Fitting a nanobody to a bacterial ferredoxin domain

A surface that mixes exposed backbone, greasy side chains and charged groups poses an awkward problem: a binder must cover the nonpolar parts while compensating the polar ones for the water they lose. Such was the site on this target, a bacterial 2Fe-2S ferredoxin-type domain-containing protein. All structures and outcomes here were computed, and none was confirmed by experiment.

Target sequence: MPVLTVKTDKKNITVENGASIIDVCETEETSILFGCRDGACGACMIRVVENPQHLSTIEEHERDFLETMAAREDERLACQCKVLGDVTIEVSE

Starting nanobody sequence: ELQLVESGGGLVQAGGSLTVSCAASGFTFSDYRMGWSRQAPGKERELVAYINIRGFTAYEDTVKGRFTISRDNAKNTLYLQMNSLKPEDTAMYYCARYGGRKDPNTYWGQGTQVTVSG

Here is the predicted structure of the unmutated complex.
């Protein structure tokens, strides 16, 4: 089972393969914020510290939003991500 | 002692403008993401606006284009400029300091009431 490491909270969370980060954060308290939950507000922005390939593929609407916001190459919207393998993230401060 | 003190709320007519402020103390203001949330009677508290330490901003859909969050790190103050106010914006507005690398806890102020009539 994949381990989602949230560096900000110093938490290692064992999750089911394909678990969405938003659902994981409903049961595990983290510092990741969720506003609109559909990728339109950007409050859930994270930086992927290790193994970005272990998050689900970025889709066009997430990519478009991140480009509009001039996000860094290692940033994703957590509300749009599923965990497919061991991955380390932190909140974008 | 960490403190977040909101001010600037009041009664305003629909279509009007209002600025609420949050004076922060007891922590290094520039190190933390900040935001505004609101809670109307009978509703859950909802994120309204967010600003990170780089100045990136995010807004809830119904306020986008009408509200502007900003921060003044020299004055340890967070602002929310609210324009084109609607009766549905009526709520208690809360300042938040969100968790980060140095302290993962979120802290809330006591809130300032904004009431929009008409």
């Amino acid at each position: 089972m994949p381990v989602l490491t949230v560096k900000t909270d110093k938490k290692n969370i064992t999750v089911e393969n394909g678990a969405s980060i938003i659902d994981v954060c409903e049961t595990e308290e983290t510092s990741i914020l969720f506003g609109c939950r559909d990728g339109a507000c950007g409050a859930c922005m994270i930086r992927v510290v290790e193994n970005p390939q272990h998050l689900s593929t970025i889709e066009e609407h997430e990519r478009d939003f991140l480009e509009t916001m001039a996000a860094r190459e290692d940033e994703r919207l957590a509300c749009q991500c599923k965990v497919l393998g061991d991955v380390t993230i932190e909140v974008s401060e | 002692e960490l403190q977040l003190v909101e001010s600037g709320g009041g009664l305003v007519q629909a279509g009007g403008s209002l600025t609420v402020s949050c004076a922060a103390s007891g922590f290094t203001f520039s190190d933390y993401r900040m935001g505004w949330s609101r809670q109307a009677p009978g509703k859950e508290r909802e994120l309204v606006a967010y600003i990170n330490i780089r100045g990136f901003t995010a807004y809830e859909d119904t306020v986008k284009g009408r509200f502007t969050i900003s921060r003044d790190n020299a004055k340890n103050t967070l602002y929310l400029q609210m324009n084109s106010l609607k009766p549905e914006d009526t709520a208690m507005y809360y300042c938040a300091r969100y968790g980060g690398r140095k302290d993962p806890n979120t802290y809330w102020g006591q809130g300032t009431q904004v009431t929009v009539s008409g």

Residues are numbered sequentially along each chain, not by an antibody scheme. At the start, the binder's three recognition loops, CDR1 to CDR3, all reached the target, with CDR2 stretching from target C41 to the end of the chain at E93. Each mutant carried one or more replacements in the working design, meaning the best binder up to that point.

R54S shortened a CDR2 arginine that formed a salt bridge with target E75 and lay against target R72, despite their like charges. The replacement was predicted to destabilize the complex. No reliable binding arrangement emerged, so there were no new contacts to inspect. The salt bridge and long side chain probably outweighed any repulsion from target R72.

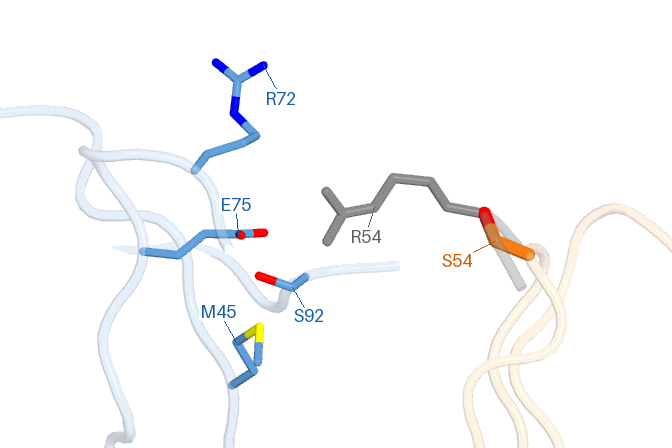
R54S near target M45, R72, E75 and S92, with the old side chain gray, the new one orange and target residues blue. These views use one predicted model apiece and draw its polar contacts as dashes; a bond that most other predictions lack is treated as absent in the text.

I53V/F56M changed two CDR2 residues. Binder I53 rested on target E93 and shared a backbone hydrogen bond with it, while binder F56 covered target G42 and M69. The pair was predicted to enhance affinity and entered the working design. Binder V53 kept the same contacts, M56 met target M45 and M69, and the binder's framework residue L47 reached target G35. Flexible methionine may have fitted between the target methionines better than a rigid ring, although neither replacement was tested alone.

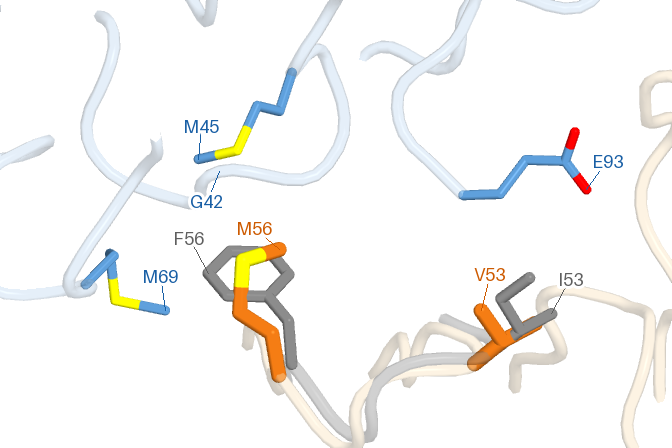
I53V/F56M with target G42, M45, M69 and E93.

R54Y/Y98G/R101K replaced binder R54, which now also hydrogen-bonded to target S92, and two CDR3 residues: Y98, which lay on target L33, and R101, which had a backbone hydrogen bond with target E93. Against the working design, the mutant conferred greatly diminished predicted binding and could not be placed with confidence. Losing both a salt bridge and aromatic packing was a plausible cause.

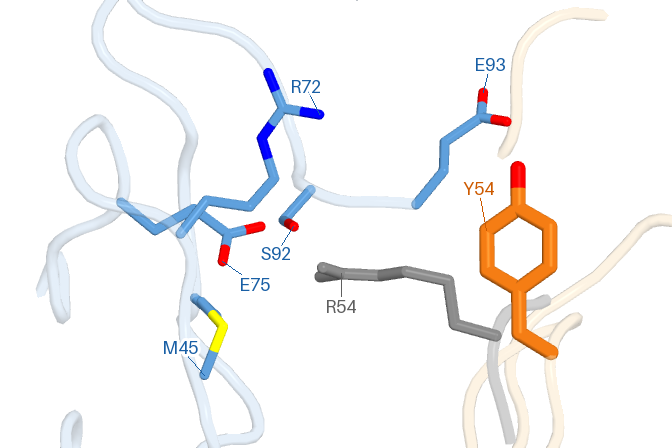
R54Y with target M45, R72, E75, S92 and E93.

In A58V/Y59N/Y98L, the old alanine had sat against target C41 and G42, binder Y59 had grazed target C41, and binder Y98 had covered target L33. The predicted binding outlook was strongly negative, with no dependable model of the complex. Leucine may have been a poor substitute for the flat ring at binder position 98, but the other replacements could also have contributed.

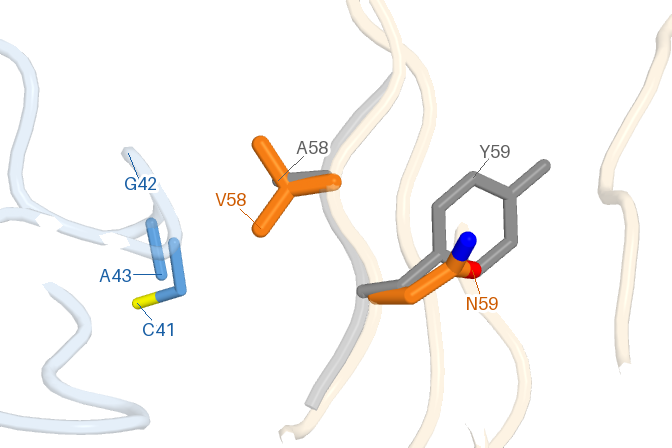
A58V/Y59N with target C41, G42 and A43.

R33K/Y50H/P104R altered every recognition loop. Binder R33 hydrogen-bonded to the backbone of target S31 and lay along target V91 and E93. Binder Y50 contacted target L33 and A43, and binder P104 made a backbone hydrogen bond with target S31. The modelled interaction was far weaker than that of the working design, and its geometry was uncertain. Several neighboring contacts may have been disturbed at once.

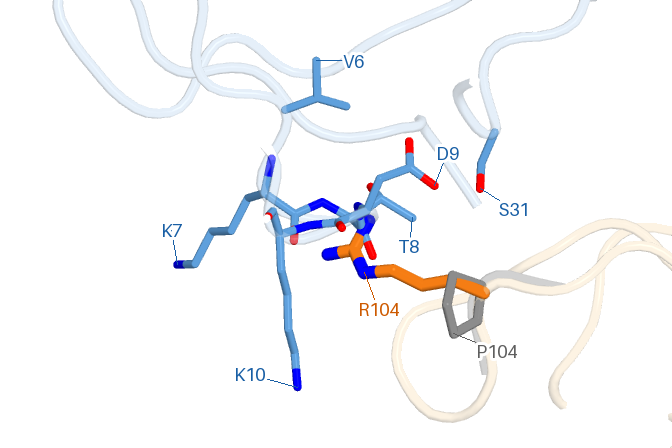
P104R laid onto the earlier design's pose, near target T8, D9, K10 and S31.

M56E/T57H replaced the binder methionine lying on target M45 and M69, along with a threonine that only brushed the latter. The mutant was predicted to bind far less tightly than the working design and found no clear position on the target. Burying a carboxylate against methionines would cost hydration without supplying a countercharge, a likely explanation, though the histidine's share was unknown.

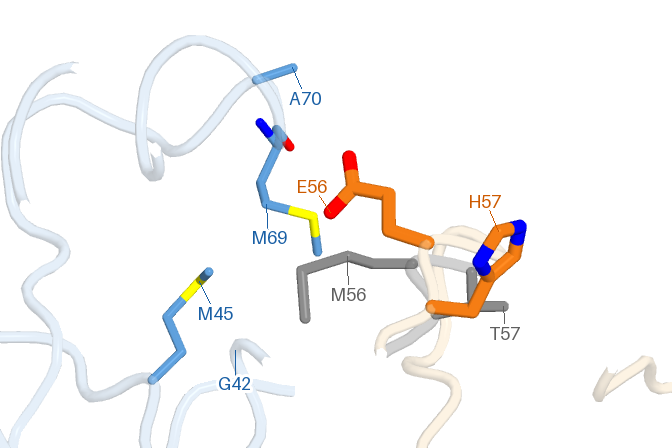
M56E/T57H with target G42, M45, M69 and A70.

T57M changed only that threonine at the edge of target M69. It left the predicted stability of the complex about unchanged, and the working design kept T57. The methionine merely skimmed target C41 and M69, suggesting that extra nonpolar surface at this position had little to bury itself against.

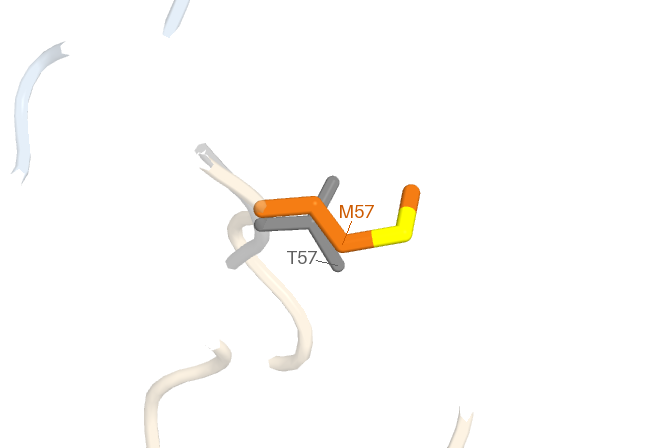
T57M, with no target residue close enough to be drawn.

R33K/R54Y removed two binder arginines, the first bonded to the backbone of target S31 and the second to target E75 and S92. The change was predicted to reduce affinity sharply, and no trustworthy complex formed in the modelling. Lysine keeps the charge but lacks arginine's broad, flat hydrogen-bonding group, while tyrosine cannot ordinarily form a salt bridge. Either loss could have mattered.

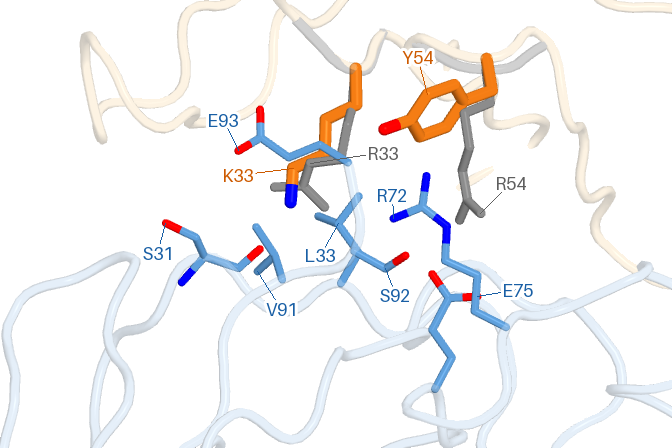
R33K/R54Y laid onto the earlier design's pose, with target S31, R72, E75, V91, S92 and E93.

Y50E/V53N put polar groups where the binder's tyrosine had covered target L33 and A43 and its valine had adjoined target E93. Compared with the working design, it conferred much poorer computed binding, leaving the new contacts unresolved. Glutamate probably suited the nonpolar patch badly. Asparagine could in principle retain the backbone hydrogen bond, but might have changed the loop's shape.

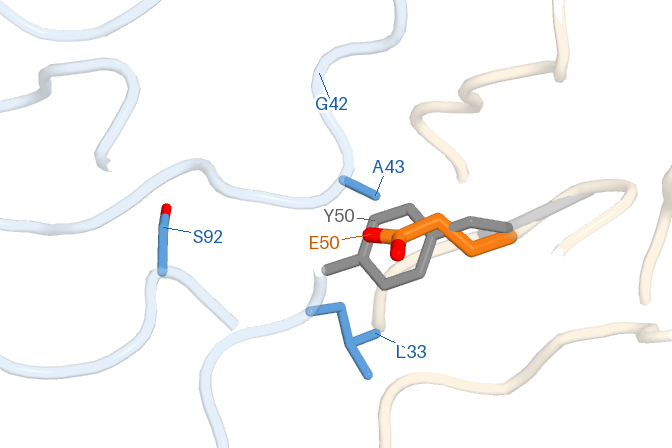
Y50E laid onto the earlier design's pose, with target L33, G42, A43 and S92.

R54N/Y59L/Y98L replaced the arginine paired with target E75, the tyrosine grazing target C41 and the tyrosine on target L33. Its computed binding outlook was very unfavorable, and no convincing arrangement appeared. Asparagine, like serine, is short and neutral, so the salt bridge was presumably lost, though that effect could not be separated from the loss of the rings.

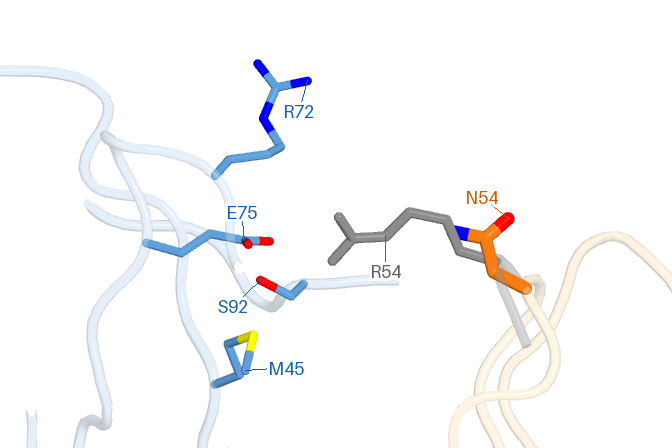
R54N with target M45, R72, E75 and S92.

Y98M exchanged just the binder tyrosine on target L33 for a flexible nonpolar chain. The resulting interaction was predicted to be far weaker than the working design's, with no reliable placement. This single replacement showed how much a modest-looking contact could conceal. Together with the glycine and leucine mutants, it suggested that the position needed tyrosine's shape, perhaps to support CDR3 as well as to cover the target.

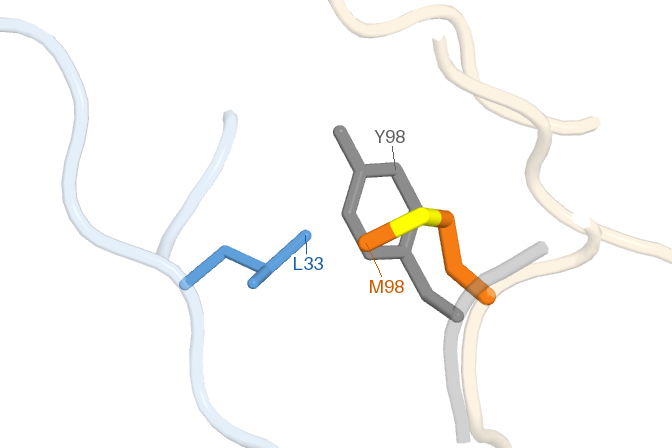
Y98M with target L33.

V53I/M56Y/A58D restored isoleucine beside target E93, replaced the methionine on target M45 and M69, and changed the alanine on target C41 and G42. The complex was expected to hold together far less tightly, and its structure remained uncertain. Aspartate had no evident charged partner in that patch, and tyrosine may have fitted the methionine's space poorly.

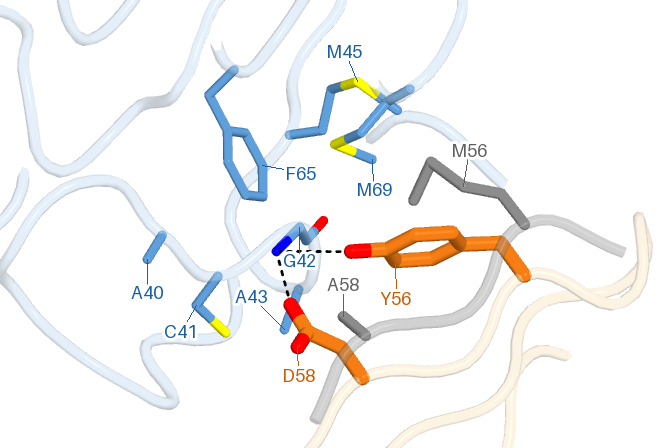
M56Y/A58D with target C41, G42, A43, M45 and M69.

F29I/D31H/T57I involved the binder's periphery: F29 had no persistent target contact, D31 brushed target E93, and T57 brushed target M69. The mutant was predicted to stabilize the complex and became the working design. Binder I29 and H31 made no lasting contacts, and I57 remained marginal. Binder M56 gained target G42, but L47 left target G35, and the hydrogen bonds from binder R54 to target S92 and binder P104 to target S31 disappeared. These contacts did not explain the improvement.

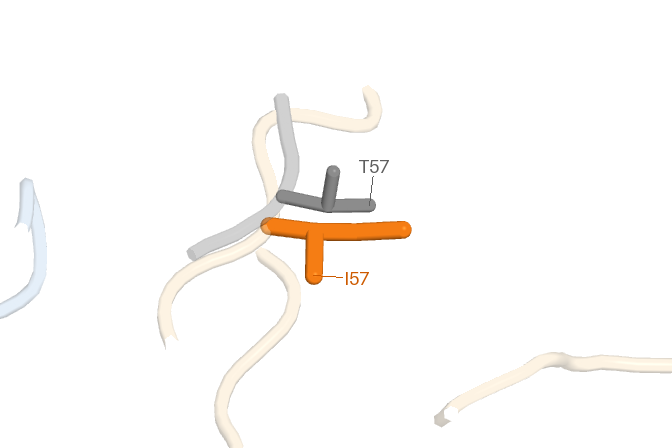
T57I, with no target residue near enough to appear.

M56Y/A58F/P104R enlarged three binder residues. M56 had lain on target G42, M45 and M69, A58 on target C41, G42 and A43, and P104 lightly against target T8, D9 and S31. The combination was strongly affinity-reducing in the prediction and gave no credible binding geometry. Crowding between the new rings, or the loss of proline's restraint on CDR3, might have been responsible.

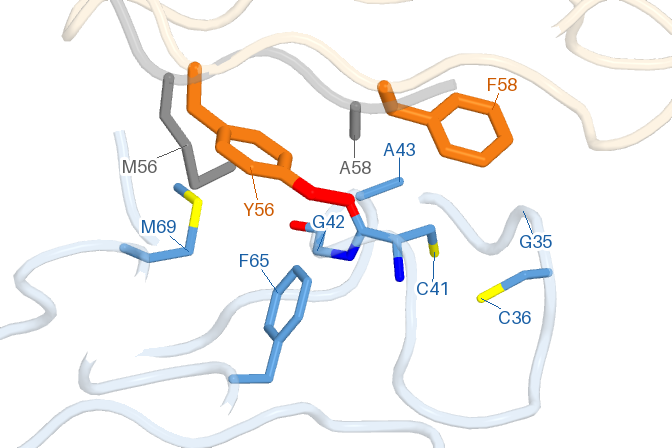
M56Y/A58F with target C41, G42, A43, F65 and M69.

A58F alone replaced the binder's methyl side chain over target C41, G42 and A43. It conferred improved predicted binding and was carried into the working design. The ring covered target G42 and A43 and extended to M45 and M69. Binder Y50 gained a hydrogen bond to the backbone of target A43, binder R33 met target L33, and binder E60 reached target G35.

Phenylalanine apparently filled nonpolar space beyond the reach of alanine, which the shorter valine and charged aspartate would be unlikely to match. The preceding mutant's decline therefore pointed to M56Y, P104R or their interplay with this ring. A replacement should not be dismissed merely because it appeared in a poor combination.

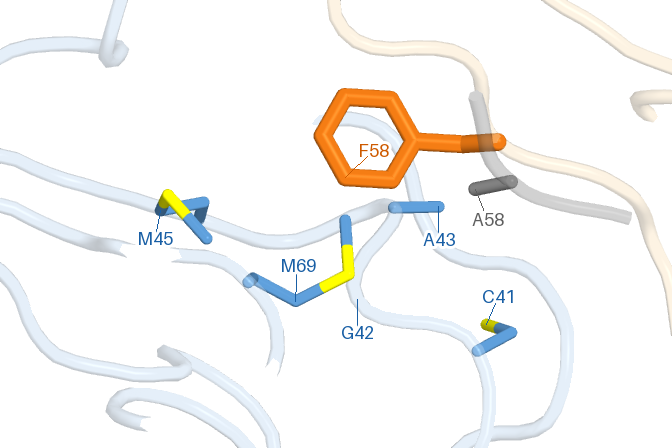
A58F with target C41, G42, A43, M45 and M69.

V53I/M56Y changed the valine bonded through its backbone to target E93 and the methionine on target M45 and M69. The mutant was predicted to bind far less tightly than the working design. Binder I53 preserved valine's contacts, whereas Y56 kept target M69 but lost M45. Binder Y50 lost its hydrogen bond to target A43, and binder R54 lost its packing and backbone bond with target E93. New contacts from binder R54 to target S92 and binder F58 to target C41 evidently did not compensate. The tyrosine was the likelier cause, since the original phenylalanine had also missed target M45, but it was never tested alone.

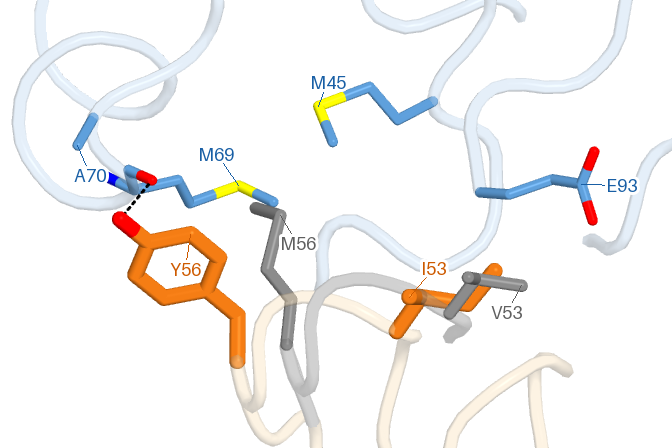
V53I/M56Y with target M45, M69, A70 and E93.

The best design overall carried F29I/D31H/I53V/F56M/T57I/A58F. Its predicted binding was far better than that of the starting nanobody, and its interface was modelled with confidence.

Final sequence: ELQLVESGGGLVQAGGSLTVSCAASGFTISHYRMGWSRQAPGKERELVAYINVRGMIFYEDTVKGRFTISRDNAKNTLYLQMNSLKPEDTAMYYCARYGGRKDPNTYWGQGTQVTVSG

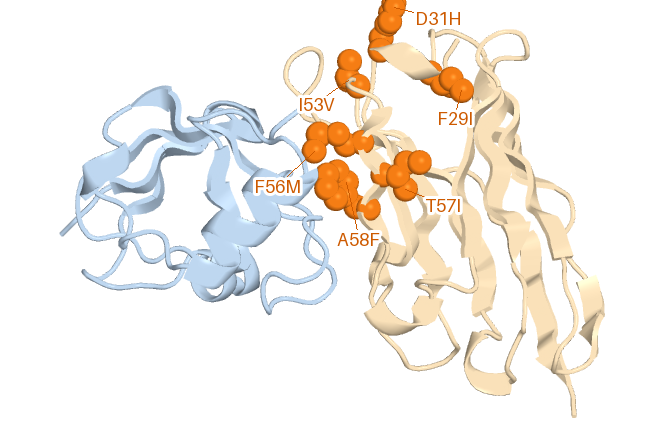
The whole final complex, with the target pale blue, the binder pale orange and side chains that differ from the start as orange spheres.

The predictions favored a binder that covered target G42, A43, M45 and M69 with nonpolar CDR2 side chains: phenylalanine at 58, supported by a single replacement, and flexible methionine at 56, which arrived together with valine at 53. They also favored binder tyrosines at 50 and 98 over target L33, arginine at 54 facing target E75, and backbone pairing from binder 53 and 54 to target E93. Binder R33 against the backbone of target S31, and binder R101 beside target E90, added polar contacts. Among the retained residues, the evidence was clearest for binder R54 and Y98, each of which was replaced alone.

Binder position 57 tolerated methionine and, in combination, isoleucine. The changes to avoid, by these predictions, were removing the arginine at 54 or the tyrosine at 98 and, on the less direct evidence of combined replacements, putting lysine at 33, tyrosine at 56, arginine at 104, or an acidic side chain at 50, 56 or 58, where the target offered mostly nonpolar surface.